# Editing a nanobody against a Streptomyces Tat pathway signal protein

The target is a Tat pathway signal protein from Streptomyces.

Target sequence: MTPALLPAAQADAAAGGRVCFFRDAEGAGGAGHVAWALRDPRNSKRWIWGSTDNAQGDSYTPAGKNNGSWMKNGSWNDIRASLKPDPGHRKNLYDAYRCINTAGGDVAAAQRTFRAMRDNGYQIAYNNCLTKAIAIFRKYSPALGSAHLPNGGGTPPNSYFGPVLTKHARGWETPHTYTPIRHK

Starting nanobody, numbered sequentially along the chain: EVQLLESGGGLVQPGGSLRLSCAASGFTFGKYIMSWVRQAPGKGPEWVSGISEKLDIPYYAASVKGRFTISRDNSKNTLYLQMNSLRAEDTAVYYCARYDKENRRLETDPRGQGTLVTVSS

Here is the predicted structure of the unmutated complex.
Amino acid sequence: MTPALLPAAQADAAAGGRVCFFRDAEGAGGAGHVAWALRDPRNSKRWIWGSTDNAQGDSYTPAGKNNGSWMKNGSWNDIRASLKPDPGHRKNLYDAYRCINTAGGDVAAAQRTFRAMRDNGYQIAYNNCLTKAIAIFRKYSPALGSAHLPNGGGTPPNSYFGPVLTKHARGWETPHTYTPIRHK
Amino acid sequence: EVQLLESGGGLVQPGGSLRLSCAASGFTFGKYIMSWVRQAPGKGPEWVSGISEKLDIPYYAASVKGRFTISRDNSKNTLYLQMNSLRAEDTAVYYCARYDKENRRLETDPRGQGTLVTVSS
């Protein structure tokens, strides 16, 4: 179980499952990059989040090698502190996020799926940050079938985050502006 | 100094084809993800396609997938874009770009003029 911290009343009966994509429009050679986040439905202050970054800078990584996958846990504010630009470099330029609510969510299944995605390599078009996030969200909530969460293979993350989720998927909020919080 | 010179644009009817080229110099071409971007009149830049530095893995914007084919020839320091089934909305100036993975942004040649593709309907 991954803890999270969010606004008041978030642990009440209105709390539930929730997943979000965070978008960095300049990632992956201009195709875009995403990070993923999901809320513990039993405690709306608890989130887990992660991504598969280009830790080695490569567009391809074989299965079993470090593909730059990472996962953290904490509050919503911890997400905002985690997804921030590096000083002096314009890495991690997340500028937007969008979310969908679910009735529930299986955090343990999501974490197991993250470990599988960490271990199955990387390929910039068909086994990437987007396809891995989609796999994690589907195991988190089986209600996120293709009508809510279309397949992402061969689709640039920018195109998926914007027009695909807007025009060809149900239930997603419109994008929110994202502003990171720096740690002291 | 990085230089990127685009060519191969022209006027073509809808449904036609063009092949764009980008001659690169001033850097080790084969070590970089390369991309095509385009800018239609009165609009901001739009990423079209990219090709990886390892295994030449291509990837495309949804608007061009199935119609455009990106490729590279590292022995000639040249990036290509084969454009088939052209549509009026493909009309734009096309630029090639080098991906700077340390700064996570595409770099075009600031002195480059791009290559104009006009699809008249």
């Amino acid at each position: 179980m991954t803890p999270a911290l969010l606004p008041a009343a978030q642990a009440d009966a209105a709390a539930g499952g929730r997943v979000c994509f965070f978008r960095d429009a300049e990632g992956a050679g201009g195709a875009g990059h995403v990070a993923w986040a999901l809320r513990d439905p039993r405690n709306s202050k608890r989130w887990i989040w992660g991504s598969t970054d280009n830790a080695q800078g490569d567009s391809y990584t074989p299965a079993g090698k470090n593909n730059g996958s990472w996962m953290k846990n904490g509050s919503w504010n911890d997400i905002r502190a985690s997804l921030k630009p590096d000083p002096g470099h314009r890495k991690n330029l997340y500028d937007a996020y969008r979310c969908i609510n679910t009735a529930g969510g299986d955090v343990a299944a999501a974490q197991r799926t993250f470990r599988a995605m960490r271990d199955n390599g990387y390929q910039i078009a068909y086994n990437n940050c987007l396809t891995k996030a989609i796999a994690i969200f589907r195991k988190y909530s089986p209600a996120l079938g293709s009508a809510h969460l279309p397949n992402g293979g061969g689709t640039p993350p920018n195109s998926y985050f914007g027009p695909v989720l807007t025009k060809h998927a149900r239930g997603w909020e419109t994008p929110h502006t994202y502003t990171p919080i720096r740690h002291k | 100094e990085v230089q990127l010179l685009e060519s191969g644009g022209g006027l073509v009817q809808p449904g036609g084809s063009l092949r764009l080229s980008c001659a690169a110099s001033g850097f080790t071409f084969g070590k970089y993800i390369m991309s095509w971007v385009r800018q239609a009149p009165g609009k901001g830049p739009e990423w079209v396609s990219g090709i990886s530095e390892k295994l030449d893995i291509p990837y495309y914007a949804a608007s061009v997938k199935g119609r455009f084919t990106i490729s590279r020839d590292n022995s000639k320091n040249t990036l290509y874009l084969q454009m088939n089934s052209l549509r009026a909305e493909d009309t734009a100036v096309y630029y090639c770009a080098r991906y700077d993975k340390e700064n996570r942004r595409l770099e075009t040649d600031p002195r480059g003029q791009g290559t104009l593709v006009t699809v008249s309907s």

Every structure and binding verdict here comes from computation, not experiment.

## Mutant 1: K54I/K101N

The binder's K54, in CDR2, forms a salt bridge with target D58, while K101, in CDR3, rests against target G57. What happens when isoleucine and asparagine replace these lysines?

Result: Predicted binding is reduced, and the starting design stays. The mutant cannot be placed reliably on the target. Losing positive charge near the acidic D58 is a plausible cause, though the effects of the two edits cannot be separated.

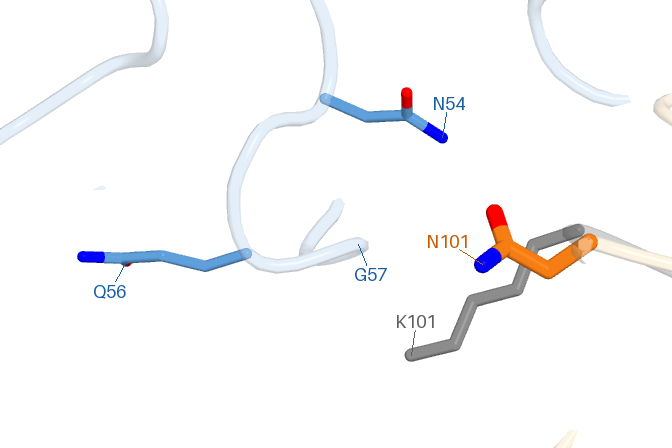
K101N is overlaid on the earlier pose near target N54, Q56 and G57, with the old side chain gray, the new one orange and target residues blue. The close-ups each come from a single predicted structure, whose polar contacts are dashed; the discussion ignores those that don't recur across predictions.

## Mutant 2: K101T/E102D

In CDR3, K101 lies against target G57, and E102 just grazes target H89 and K91. How do the shorter threonine and aspartate fare?

Result: This pair is predicted to impair binding and is dropped. No dependable binding geometry emerges. Aspartate preserves the charge at 102, so suspicion falls on the lost lysine, although neither edit is tested alone.

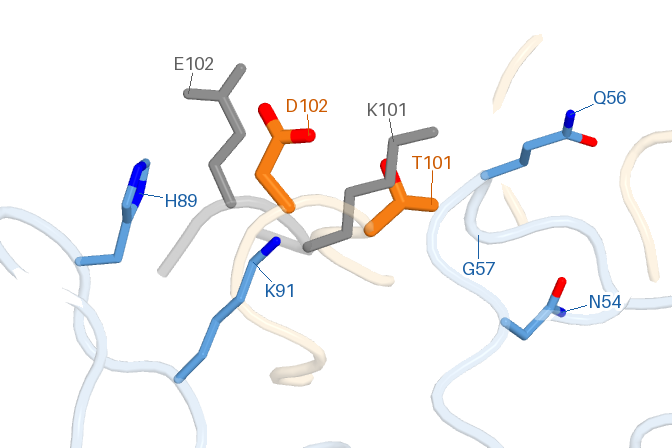
K101T/E102D is shown with target N54, Q56, G57, H89 and K91.

## Mutant 3: Y99H

The binder's Y99, in CDR3, sits against target G29 in a glycine-rich loop. What does a smaller, more polar histidine ring do here?

Result: The mutant is a poorer predicted binder, so Y99 stays. Its placement is uncertain. Glycine leaves the target backbone exposed, and tyrosine may cover that surface better than histidine.

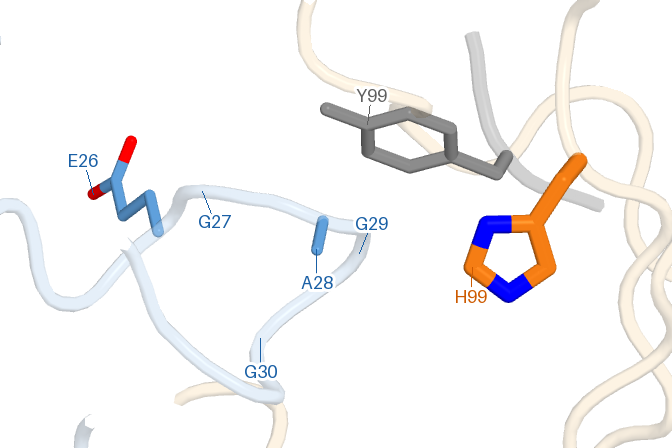
Y99H appears beside the target loop from E26 to G30.

## Mutant 4: E53L

E53, in CDR2, hydrogen-bonds to target S59 but also sits near the like-charged target D58. Is an uncharged leucine a good trade?

Result: The edit is predicted to diminish binding, and E53 is retained. There is no trustworthy complex to inspect, but leucine cannot make the side-chain hydrogen bond, which may be worth more than relief from repulsion.

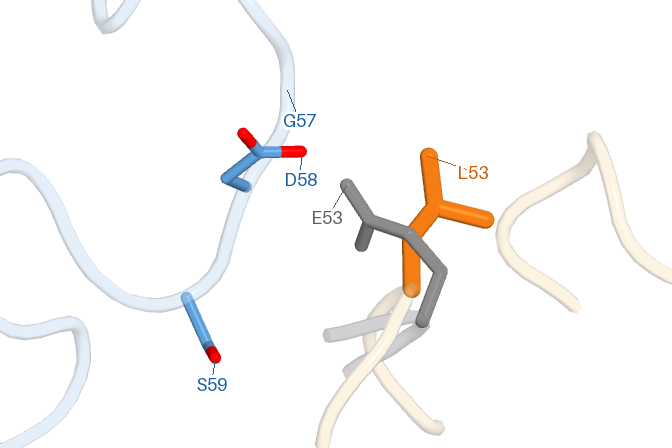
E53L is drawn with target G57, D58 and S59.

## Mutant 5: Y59L

The binder's Y59, in CDR2, hydrogen-bonds to the backbone of target A28 and contacts target A31 and I124. What follows from swapping it for leucine?

Result: Predicted binding is improved, and Y59L is carried forward. Leucine settles against different target residues, G154 and P156. A compact nonpolar side chain may suit this glycine and proline surface well enough to outweigh the lost hydrogen bond.

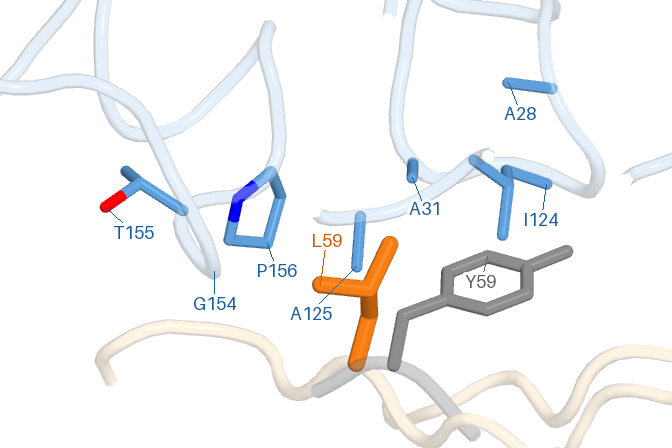
Y59L is shown among target A28, A31, I124, G154 and P156.

## Mutant 6: I33G/L106T

The binder's I33, in CDR1, lightly brushes target G29 and I124, while L106, in CDR3, covers target G29 and G30. How does the interface respond to glycine and threonine in their places?

Result: The pair is predicted to be very damaging and is discarded. No clear docking arrangement emerges. Both edits remove nonpolar surface near the target's glycine-rich loop, and either could be responsible.

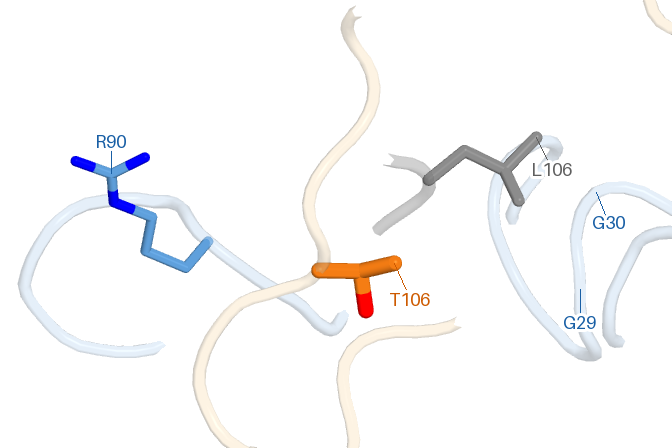
L106T is laid onto the earlier pose beside target G29, G30 and R90.

## Mutant 7: I33E

Given its marginal contact with target G29 and I124, can the binder's I33 become a glutamate?

Result: Predicted binding is sharply reduced, so isoleucine stays. The mutant's position on the target is unresolved. A likely difficulty is placing a negative charge near the nonpolar I124 and acidic D58 of the target.

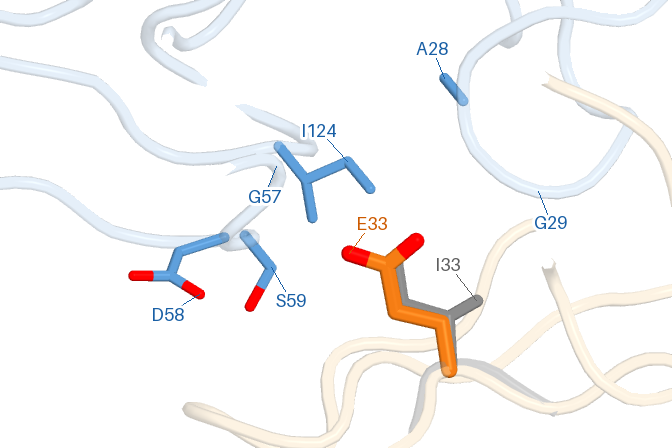
I33E is superimposed on the earlier pose near target G29, D58, S59 and I124.

## Mutant 8: S52I

The binder's small S52, in CDR2, only skims target S59 and I124. What does a bulkier, nonpolar isoleucine bring?

Result: This is a far poorer predicted binder than the best design so far, and S52 is kept. With no reliable pose, the cause is a guess: the branched side chain may crowd a spot that only has room for something small.

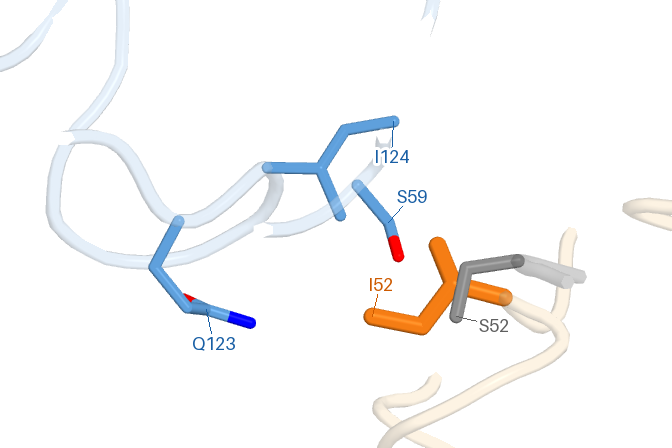
S52I is pictured with target S59, Q123 and I124.

## Mutant 9: I33Y

The binder's I33 sits at the edge of contact with target G29 and I124. How does a large aromatic tyrosine compare?

Result: The edit is predicted to impair binding and is not kept. Y33 does lean on target I124, but the binder's Y99 loses a contact with target G27, and its R105 is no longer close to target R90. The ring may shift the binder at a net cost, though a smaller one than glutamate imposes.

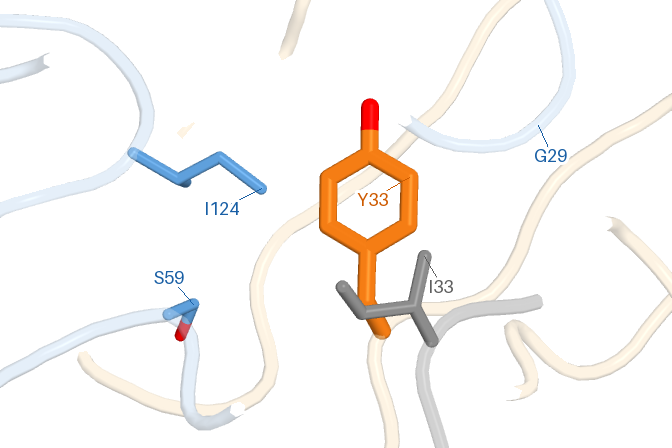
I33Y is seen next to target G29, S59 and I124.

## Mutant 10: R105H/E107L

In CDR3, R105 lies against target R90, bringing two positive charges together, while E107 has no consistent partner on the target. What do histidine and leucine change?

Result: The pair is predicted to boost binding greatly, and both edits join the best design so far. H105 hydrogen-bonds to target D24 and the R90 backbone, and nestles against target E26, R90, K91 and L93. L107 merely grazes target E26.

Elsewhere, the binder's R104 gains backbone-to-backbone hydrogen bonds with target A28 and G29, and its I33 meets target S59. Binder S35 and W47 lose their hydrogen bonds to G29, and binder I57 leaves target Q123. Relief of charge repulsion probably helps, but neither edit can claim the gain alone.

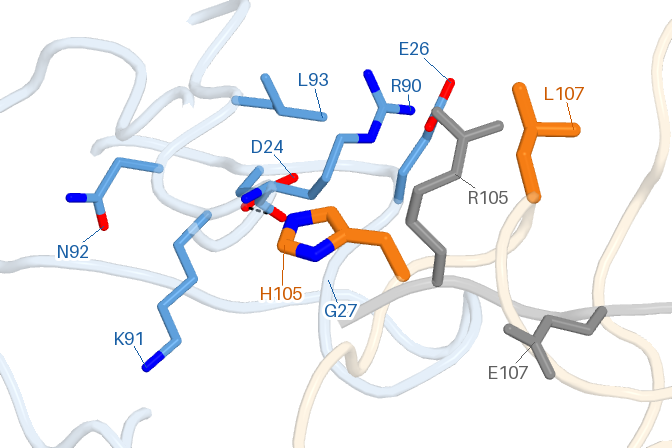
R105H/E107L is shown with target D24, E26, R90, K91 and L93.

## Mutant 11: L55G

The binder's L55, in CDR2, makes no lasting contact with the target. Does removing its side chain matter?

Result: L55G is predicted to be advantageous and is carried forward. Glycine makes no steady contact either, so local contacts do not explain the gain. Binder I33 now reaches target D58, binder R104 rests on target A28, and binder H105 gains a hydrogen bond to target E26 while losing one to the R90 backbone. Glycine's flexibility may let the binder settle differently.

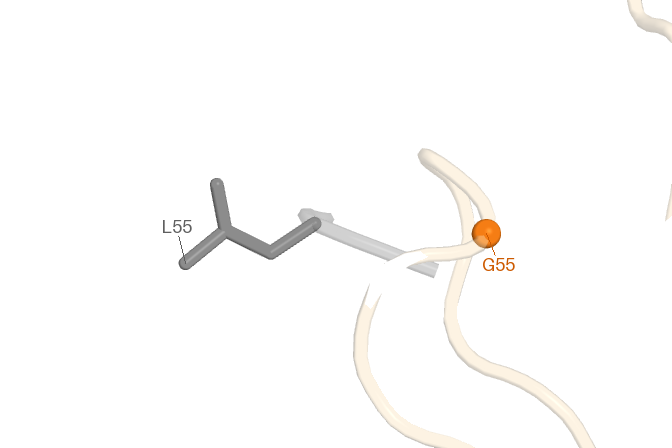
L55G is shown with the old binder laid onto the new pose and no target residue near enough to draw.

## Mutant 12: L59Y/L106H

The binder's L59 touches target G154. Its L106 lies across target E26, G29 and G30 and shares a backbone hydrogen bond with E26. What if tyrosine returns at 59 and histidine enters at 106?

Result: Predicted binding is greatly reduced, and both leucines stay. Y59 contacts target I124, while H106 leaves the glycine-rich loop to hydrogen-bond with target H89. Binder N103 also bonds to H89, and binder R104 gains contacts with target N54 and A55. However, R104 loses its A28 packing and G29 backbone bond, and H105 loses its bond to E26. The new contacts seem not to repay the looser hold on that loop.

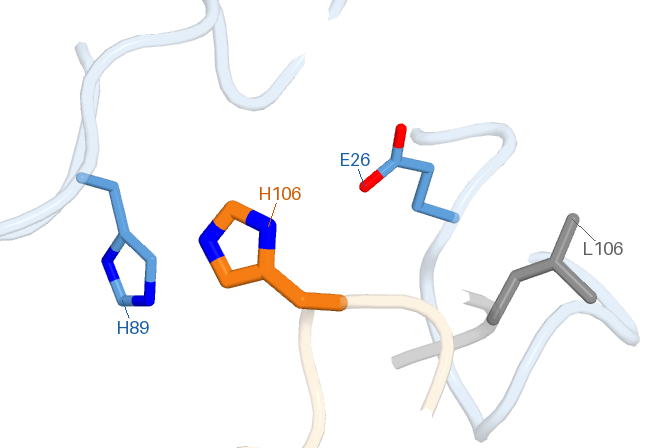
L106H appears with target E26 and H89, the old binder overlaid on the new pose.

## Mutant 13: K101D

In the best design so far, K101 rests on target G57 and forms a salt bridge with target D58. What does reversing its charge do?

Result: The edit is predicted to diminish binding severely, so lysine remains. No credible pose is found. Aspartate would replace attraction to D58 with repulsion, and a need for positive charge here also fits both earlier mutants that remove K101.

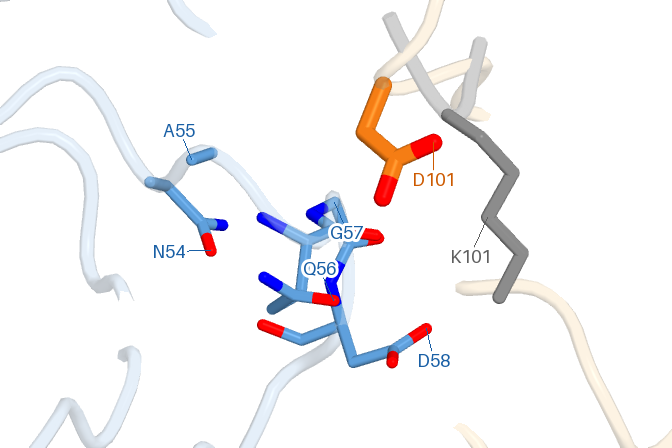
K101D is placed on the earlier pose alongside target N54 through D58.

## Mutant 14: E102Q/H105S

The binder's E102 hardly reaches target K91, whereas its H105 hydrogen-bonds to target E26 and contacts target R90 and L93. How do glutamine and serine perform?

Result: Predicted binding is essentially unchanged, and the best design so far stands. Q102 still only brushes K91, S105 just skims target E26, G29 and R90, and binder L106 loses its G29 contact. Unless the edits offset each other, histidine's contacts look dispensable. The gain from R105H/E107L may therefore owe more to the charges removed than to the histidine added.

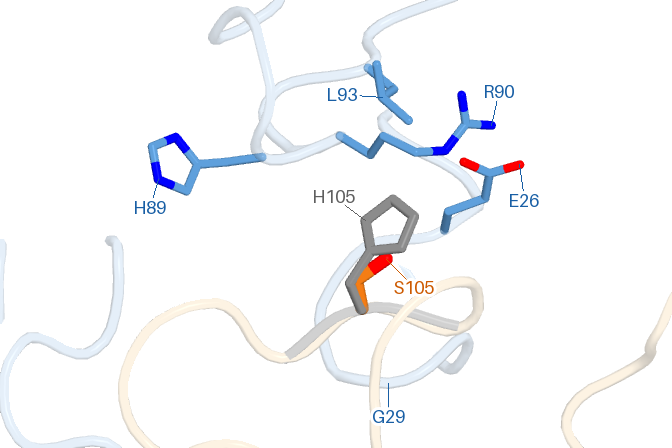
H105S is drawn among target E26, G29, H89, R90 and L93.

## Mutant 15: L59Y/N103E

The binder's L59 sits against target G154, and N103, in CDR3, lightly touches target R90 and K91. What comes of pairing tyrosine at 59 with a glutamate near those basic residues?

Result: The mutant is a much poorer predicted binder and is set aside. Y59 contacts target A31 and I124, and E103 hydrogen-bonds to target H89 and the backbones of R90 and K91. Meanwhile, binder I33 loses target D58, and binder R104 loses its packing on target A28 and its backbone bond to G29. Mutant 12 shares these R104 losses, but also shares both Y59 and new bonds to H89, so either feature could be the cause.

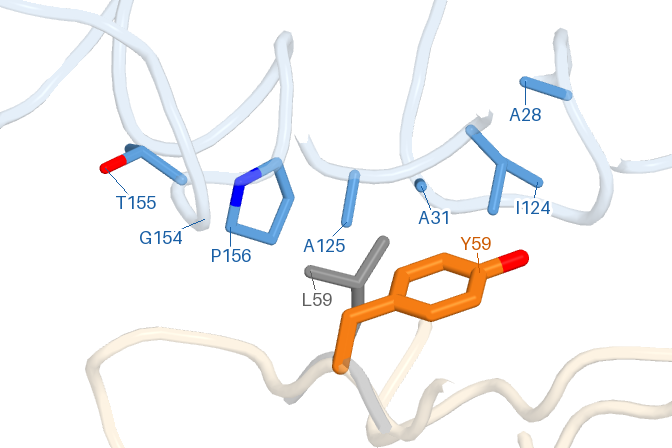
L59Y is pictured near target A28, A31, I124, G154 and P156.

## Mutant 16: R104W

R104, in CDR3, pairs its backbone with target A28 and G29, lies against A28, and hydrogen-bonds to the backbones of target D53 and N54. How does tryptophan do in this position?

Result: The swap is predicted to be highly damaging, and R104 stays. W104 keeps the A28, G29 and D53 bonds and adds packing against target H33 and D53, but the N54 bond disappears. Binder H105 and L106 also lose their hydrogen bonds to target E26, and L106 no longer rests on it. The rigid ring probably displaces this neighboring stretch of CDR3.

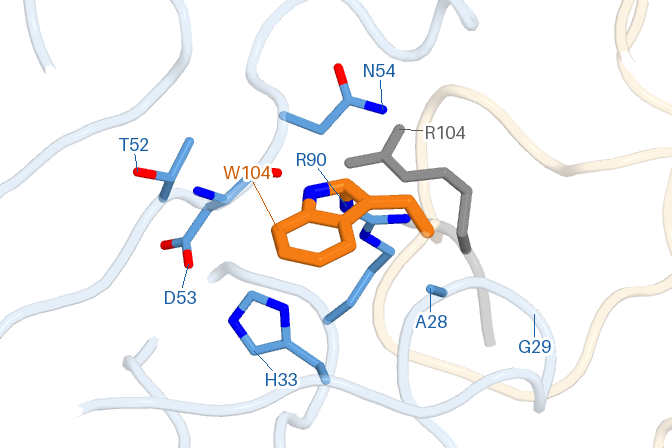
R104W is shown with target A28, G29, H33, D53 and N54.

## The overall best design

The best design carries L55G/Y59L/R105H/E107L. It is a far better predicted binder than the start, and its interface is modelled with confidence.

Final sequence: EVQLLESGGGLVQPGGSLRLSCAASGFTFGKYIMSWVRQAPGKGPEWVSGISEKGDIPLYAASVKGRFTISRDNSKNTLYLQMNSLRAEDTAVYYCARYDKENRHLLTDPRGQGTLVTVSS

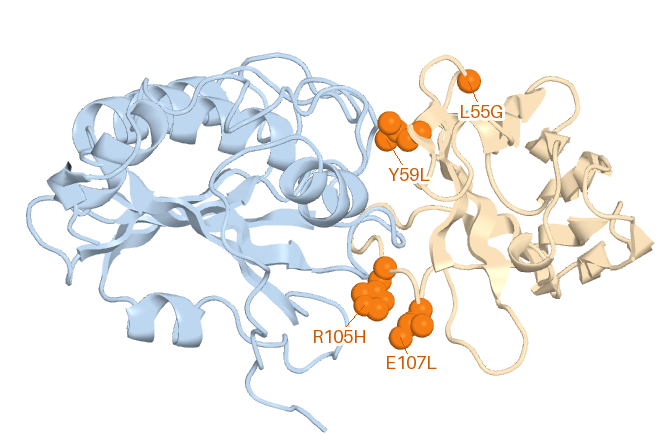
The whole final complex shows the target in pale blue and the binder in pale orange, with side chains that differ from the start as orange spheres.

## What this target wants from a binder

The predictions favor a CDR3 that lies closely along the target loop from E26 to G30. Binder Y99 supplies an aromatic ring against target A28, and L106 a nonpolar cover for E26, G29 and G30. R104 pairs with the loop's backbone while reaching the backbones of target D53 and N54. Framework W47 adds packing on target G30, A31 and P156.

Around target D58 and S59, the favored binder residues are a positive lysine at 101, a hydrogen-bonding glutamate at 53 and a medium-sized nonpolar isoleucine at 33. Elsewhere in CDR2, the predictions prefer a small serine at 52, glycine at 55 and leucine over tyrosine at 59. Near target R90, they favor histidine at 105 together with leucine at 107, and serine at 105 is predicted to be tolerated alongside E102Q.

The predictions argue against acidic residues at binder positions 33 and 101, added bulk at 33 and 52, tryptophan at 104 and, less certainly, a positive charge facing target R90. They also disfavor new contacts that come at the expense of the hold on the target's glycine-rich loop.